Scientist: The target is a bacterial maltose/galactoside acetyltransferase domain-containing protein.

Target sequence: MNTESFITEMNSGKKVVCGSDVHQHMGKLSQEAMKITSRINCGYHEPQEIRELFSILTGQKIDESFGLFPPFYTDCGKNIHIGKHIFINGGCQFQDQGGIYIGDGTFIGPMVVLATLNHEQDPKRRGELIPKPIHIGKNVWIGAHATVLQGVTVGDGAIIAAGAVVTKDIPSGVIVGGVPAKMIKQIPANQEVGLSYKSF

Starting minibinder: MSLRDVIRELIRQAESPAVRAALRQMLAEVEAAGDDDGDVEVEDVVSRVVEIDPDDDVLILIRYRDARGQVRHQALEEIVPRRRRH

The two are predicted to dock like this:
């Protein structure tokens, strides 16, 4: 099994059975990811070096606009798909085997967890894994210490308040918060709070 | 303009007390770091405020090019107490 066929299998949404070829390859990719994240997370790196390491981790060409503050954690790396103008703050953990997709201009706050796997609930089958993707739209802000669970789609322009646990799809242009996250309010289409993007 | 000068100008322009407070915190962190890399070219400034009664959750992000042409980020997410009467 190679990385491409593994990603295809994970994206199919099929349960991962203990001891299967998919399950064994998942463990192999996790070990390879740890080698790369240990490099990201040790010592100081200039932003260009962070982009280079993240490109190796994800297998994706990383746009120069990308920013990431270490530490960063992932269980695979190869099923992370990001657009341009992405910023990921320190301490985030992406459990990406089920697929993580992040649209242009999205900001991920510190200590955010994106979790695409769930374990089978029966204790005797707890080693079986259920993958479902996470889709984050464009220009989303995920606040500090938020958690997004598997299978969730977050609409463009949404804001996930700090500390929220998102268990269900989030419409475009809304603010959600709490555990479980619920709608707090709708963001006015043309509202911008504070500063102009083009003041300099 | 240095990064510090950019932040000072953003403080002057800010209309939201919460954004201004967060920018002052960001300036303090940059000043404490001590390393002034000369002039920067600002590429994007983002601020967002979410009311989490009784406080505000504030995001400030500055994407800029440093004097050597490398893209860098200055970022702050801050819970700011509201200056309302209680």
């Amino acid at each position: 099994m190679n990385t491409e066929s593994f990603i295809t299998e994970m994206n199919s949404g099929k349960k991962v059975v203990c001891g299967s070829d998919v399950h064994q390859h998942m463990g192999k990719l996790s070990q390879e990811a740890m080698k790369i994240t240990s490099r990201i997370n040790c010592g100081y790196h200039e932003p260009q070096e962070i982009r280079e390491l993240f490109s190796i981790l994800t297998g994706q060409k990383i746009d120069e606009s990308f920013g990431l503050f270490p530490p960063f954690y992932t269980d695979c790396g190869k099923n992370i798909h990001i657009g341009k103008h992405i910023f990921i703050n320190g301490g985030c953990q992406f459990q990406d085997q089920g697929g993580i997709y992040i649209g242009d201009g999205t900001f991920i706050g510190p200590m955010v967890v994106l979790a695409t796997l769930n374990h089978e609930q029966d204790p005797k089958r707890r080693g079986e894994l259920i993958p479902k993707p996470i889709h984050i739209g464009k220009n989303v802000w995920i606040g500090a210490h938020a958690t997004v669970l598997q299978g969730v789609t977050v609409g463009d322009g949404a804001i996930i308040a700090a500390g929220a646990v998102v268990t269900k799809d989030i419409p475009s242009g809304v603010i959600v918060g709490g555990v479980p996250a619920k709608m707090i309010k709708q963001i006015p289409a043309n509202q911008e709070v504070g500063l102009s993007y083009k003041s300099f | 303009m240095s990064l510090r000068d950019v932040i000072r100008e953003l403080i002057r322009q800010a209309e939201s007390p919460a954004v201004r407070a967060a920018l002052r915190q960001m300036l303090a962190e940059v000043e404490a770091a001590g390393d002034d890399d000369g002039d920067v070219e600002v590429e994007d400034v983002v601020s967002r405020v979410v009311e989490i009664d009784p406080d505000d959750d504030v995001l400030i992000l500055i994407r800029y090019r440093d004097a050597r042409g490398q893209v860098r980020h200055q970022a702050l997410e801050e819970i700011v107490p509201r200056r309302r009467r209680h």

Colleague: Every structure and outcome here is a computed prediction, with nothing measured in a lab.

Scientist: What happens with M1A, V19N, D44Q and Q70K in the binder?

Colleague: That variant is predicted to bind far worse, with no reliable placement on the target. Binder M1 and V19 originally rest on target F200 and L195, while binder Q70 hydrogen-bonds to target E46 and the Q48 backbone. Smaller or more polar side chains may weaken the hydrophobic contacts, but no swap is isolated. The starting design remains our reference.

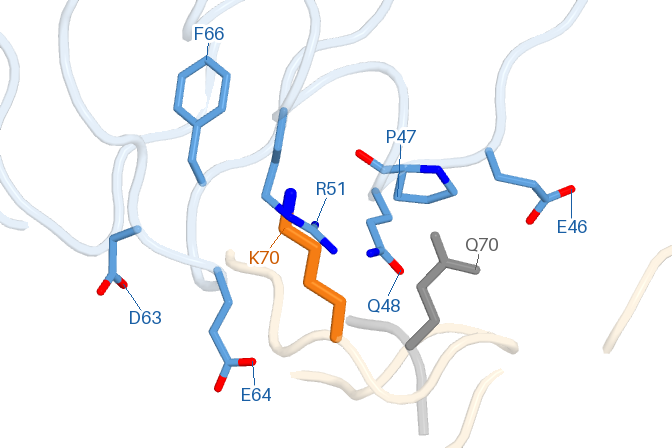
Binder swap Q70K near target E46, P47 and Q48, with the old side chain gray, the new one orange and target residues blue. Dashes in these pictures mark polar contacts in a single prediction; some don't hold up in repeat predictions, and the text doesn't count them.

Scientist: How about D36P with V50A?

Colleague: Predicted affinity is much lower, and the complex is uncertain. Binder V50, on the first strand, sits against target W141, I159 and I175, and alanine offers less surface. Loop residue D36 has no lasting target contact, though proline could constrain the binder's backbone. Either might matter, and neither is kept.

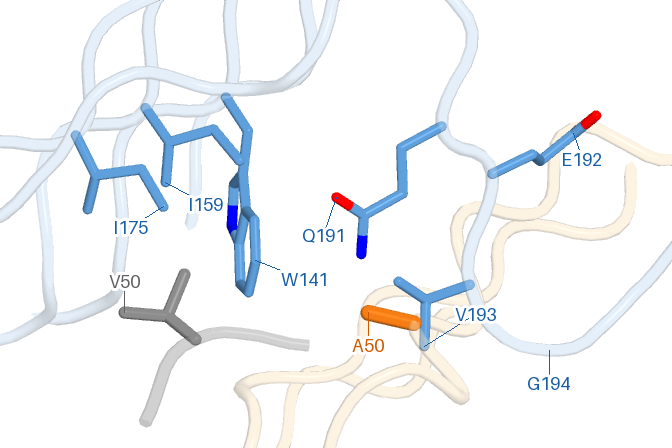
Binder swap V50A beside target W141, I159 and I175.

Scientist: And D37G, R48K, P54E and D57Q?

Colleague: This step scores above the reference and replaces it. Binder Q57, on the second strand, hydrogen-bonds to the target's A162 backbone, whereas aspartate lay against target W141. Binder K48 leans on W141 as arginine did, and binder E77 gains a hydrogen bond to it while losing some packing. Both loop swaps stay clear of the target. Glutamine's longer reach and donor amide may help, but the credit is shared.

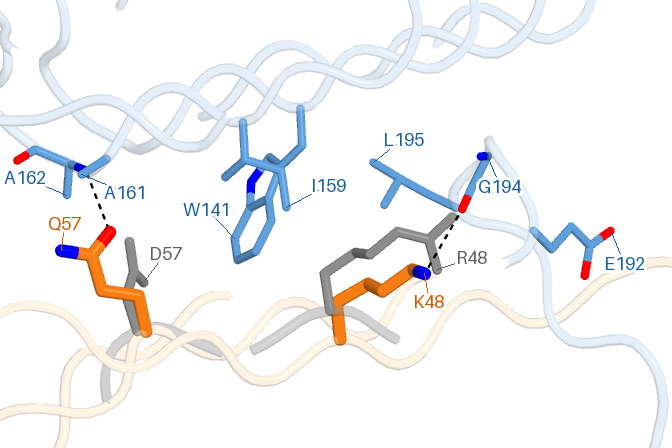
Binder swaps R48K and D57Q near target W141, A161 and A162.

Scientist: What do E9W, V45H, K48F and V50M do?

Colleague: They are predicted to diminish binding sharply, leaving no trustworthy arrangement. In the reference, binder E9 meets target F200, binder V45 meets target Y197, and binder K48 and V50 share target W141. Bulkier replacements may crowd these surfaces.

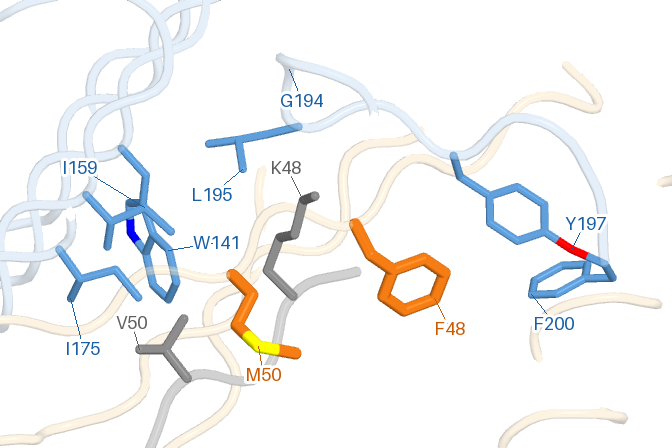
Binder swaps V50M and K48F near target W141, I159 and I175.

Scientist: What about Q25R and K48R?

Colleague: Predicted affinity is essentially unchanged, so the reference stays. Binder position 25, on the second helix, makes no regular contact either way. Binder R48 still lies on target W141 and adds a hydrogen bond to the target's N139 backbone, while binder Q70 loses its bond to target E46. Either long, basic side chain seems acceptable at 48.

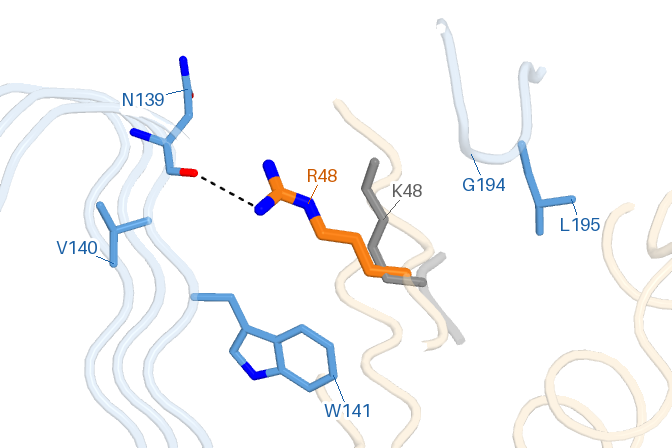
Binder swap K48R beside target N139 and W141.

Scientist: Suppose we take E51D and A75V.

Colleague: The pair scores about level with the reference and isn't adopted. Binder position 51 only grazes target K185 with either acid. On the third strand, binder V75 reaches target F69 as well as F87, which alanine already touches. However, binder H73 loses F69, and binder R63 and Q70 lose hydrogen bonds, perhaps offsetting the gain.

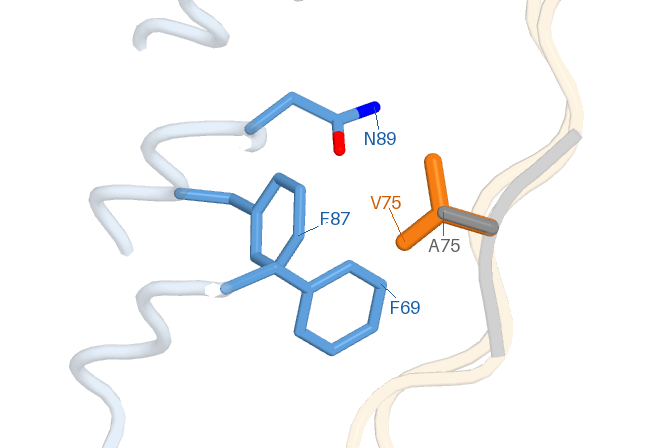
Binder swap A75V beside target F69 and F87.

Scientist: How do L10M and R72N fare?

Colleague: Far worse in predicted binding, with no dependable pose. Binder R72 forms a salt bridge with target E46, hydrogen-bonds to target Y44 and rests on target P47. Short, neutral asparagine is unlikely to do all that. But binder L10, on the first helix, touches target F200, so its swap could also contribute.

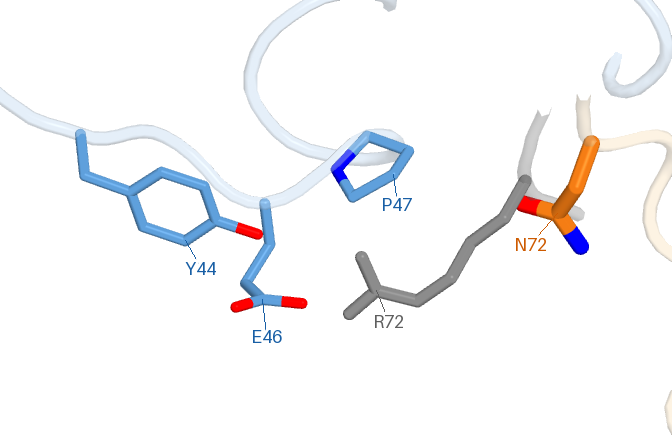
Binder swap R72N near target Y44, E46 and P47.

Scientist: And D35L, K48M, R72Q and H73F?

Colleague: These score far below the reference, and the binder's position is unresolved. Glutamine again removes the charge at binder 72. Binder H73 hydrogen-bonds to the target's S65 backbone amid G67, F69 and F87, and phenylalanine keeps a ring without its polar atoms. Those losses are plausible causes, though the binder also changes at K48, on target W141, and at noncontacting D35.

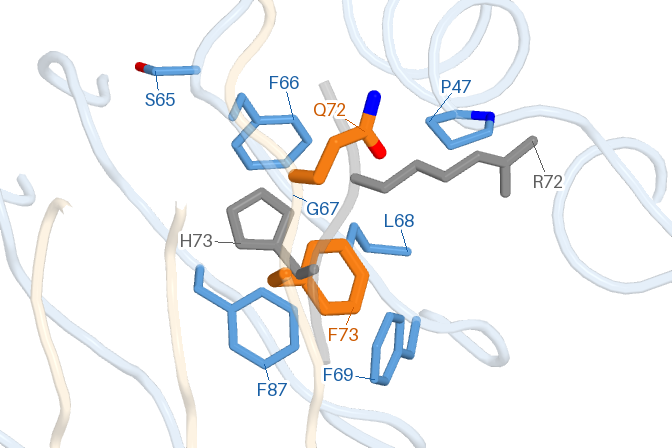
Binder swaps H73F and R72Q near target P47, S65, F69 and F87.

Scientist: What comes of V6S, V45F, L59R and A75Y?

Colleague: Predicted affinity falls steeply, and no convincing complex emerges. Binder L59 nestles against target F107 and W141, where a charge may be costly to bury. Binder A75, facing target F87, may lack room for tyrosine. Binder V6 and V45 also give up their fit against target F200 and Y197, so the cause is unclear.

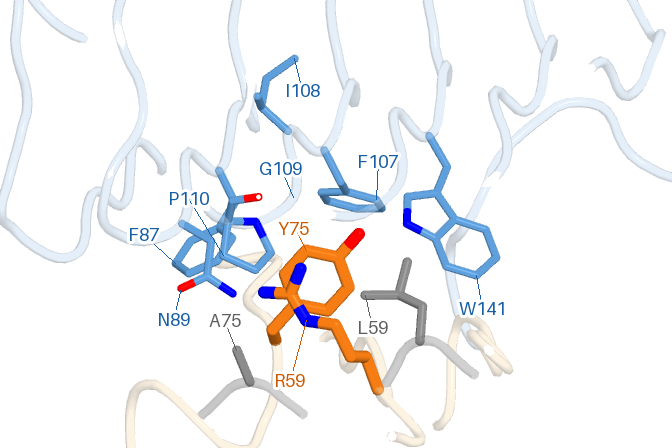
Binder swaps A75Y and L59R near target F87, F107 and W141.

Scientist: What about E9K, V46I, E51W and H73F?

Colleague: The design is predicted to bind much worse, without a credible pose. Binder E9 reverses charge near target F200, binder V46 grows against target F107, and binder E51 loses its charge near target K185. Both variants with H73F fare badly, which hints that the binder's histidine matters without proving it.

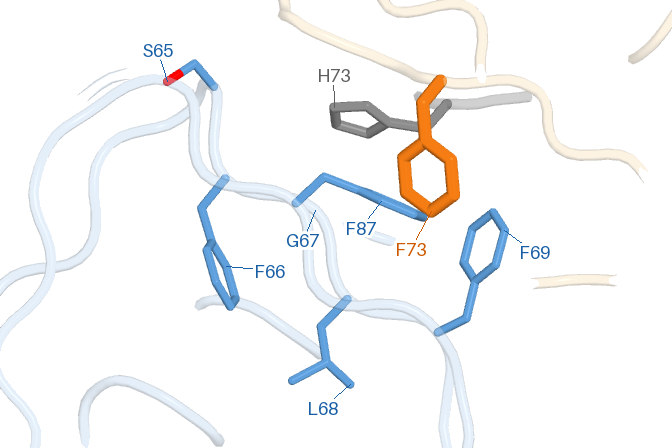
Binder swap H73F near target S65, G67, F69 and F87.

Scientist: And Q13S, Q57D, R63T and R65Q?

Colleague: Together they score well below the reference, a large drop with no settled placement. Binder Q13 merely brushes target F200, but the others make polar links: Q57 to the target's A162 backbone, R63 to target H85, and R65 to target E64 through a salt bridge. Shortening or neutralizing them probably sacrifices those links.

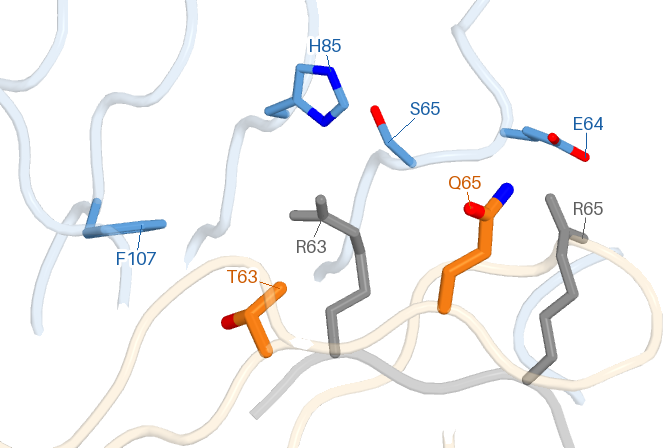
Binder swaps R63T and R65Q near target E64, S65 and H85.

Scientist: How does the binder take V6I, D44H, K48Y and V50I?

Colleague: Predicted binding is far weaker, and the pose is unreliable. Binder V6 contacts target F200, and binder D44 skims target Y197. As with K48F and V50M, an aromatic at binder 48 accompanies a larger residue at 50, so crowding around target W141 is one possible explanation.

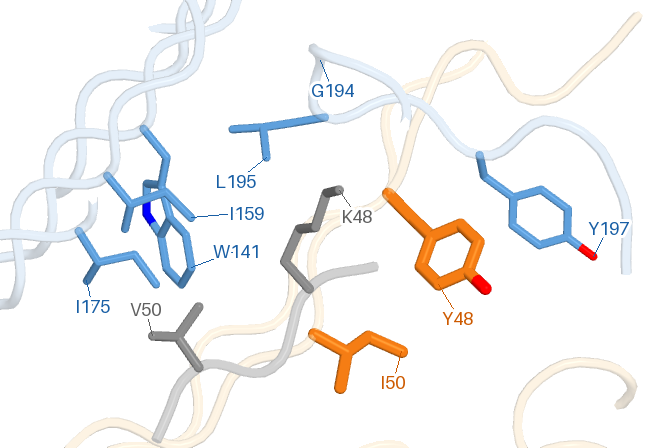
Binder swaps K48Y and V50I near target W141, I159 and I175.

Scientist: What happens with Q13R and V50E?

Colleague: Predicted affinity is lower, so the reference holds. Binder R13 now lies against target Y197 and F200. Binder E50 keeps target I159 and I175, leaves W141, and gains a salt bridge to K185 and a hydrogen bond to Q191. Those additions don't explain the decline, though placing a charge beside isoleucines may cost more than they repay.

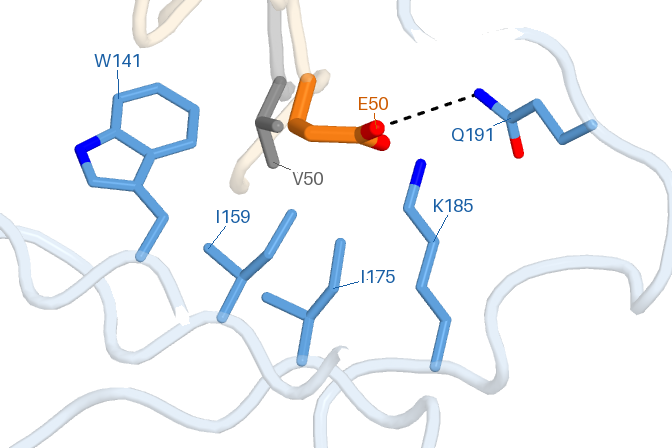
Binder swap V50E among target W141, I159, I175, K185 and Q191.

Scientist: And S47A with V50A?

Colleague: This pair is predicted to boost binding and becomes the reference. Binder A47 settles against target L195, where the previous reference's serine has no consistent contact. Binder A50 gives up target W141 but retains I159 and I175, and binder E51 forms a salt bridge with target K185. A smaller residue may let the strand sit closer, though neither swap is isolated. Alanine is evidently tolerated here, so the earlier drop with V50A may reflect D36P or the different background.

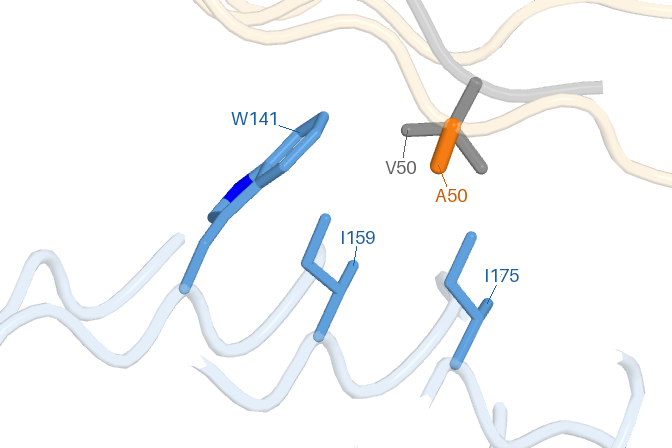
Binder swap V50A near target W141, I159 and I175.

Scientist: What about A50N, L59V, L61F and Q70E?

Colleague: They are predicted to bind far worse and are dropped. Binder E70 adds a salt bridge to target R51, binder N50 regains target W141, and binder F61 keeps leucine's partners, target F87 and F107. But binder V59 loses F107, and N50 brings a polar amide to a greasy patch. These costs may outweigh the new contacts.

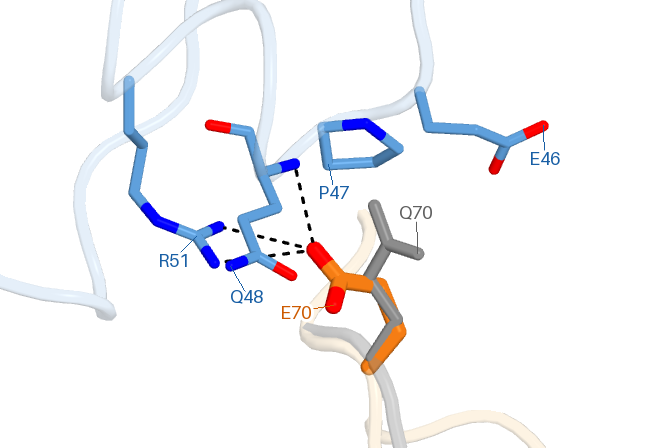
Binder swap Q70E near target E46, P47, Q48 and R51.

Scientist: Which design is best overall?

Colleague: The one carrying D37G, S47A, R48K, V50A, P54E and D57Q. It is predicted to bind better than the start, with a confidently modelled interface.

Final sequence: MSLRDVIRELIRQAESPAVRAALRQMLAEVEAAGDDGGDVEVEDVVAKVAEIDEDDQVLILIRYRDARGQVRHQALEEIVPRRRRH

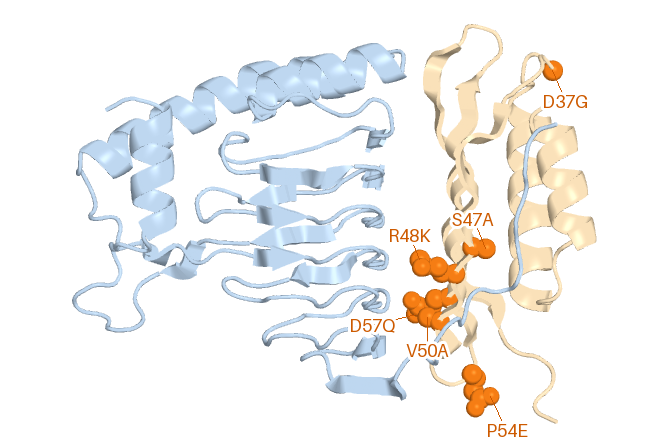
The final complex, with the target pale blue, the binder pale orange and side chains changed from the start as orange spheres.

Scientist: So what does this target want from a binder?

Colleague: The predictions favor nonpolar strand residues over the target's F87, F107 and W141: binder V46, L59, L61 and a small residue at 75, with lysine or arginine at 48. They favor alanine at binder 47 and 50, facing target L195 and the I159/I175 patch, while binder M1, V6 and L10 cover target Y197.

Around that core, they favor polar partners: binder E51 for target K185, Q57 for the target's A162 backbone, R65 for target E64, R72 for target Y44 and E46, and H73 for the target's S65 backbone. They disfavor bulky or polar residues at binder 50, aromatics at 48, shortening or charging L59, and removing R72 or H73, though each warning rests on combined swaps. An added salt bridge is no guarantee of higher predicted affinity.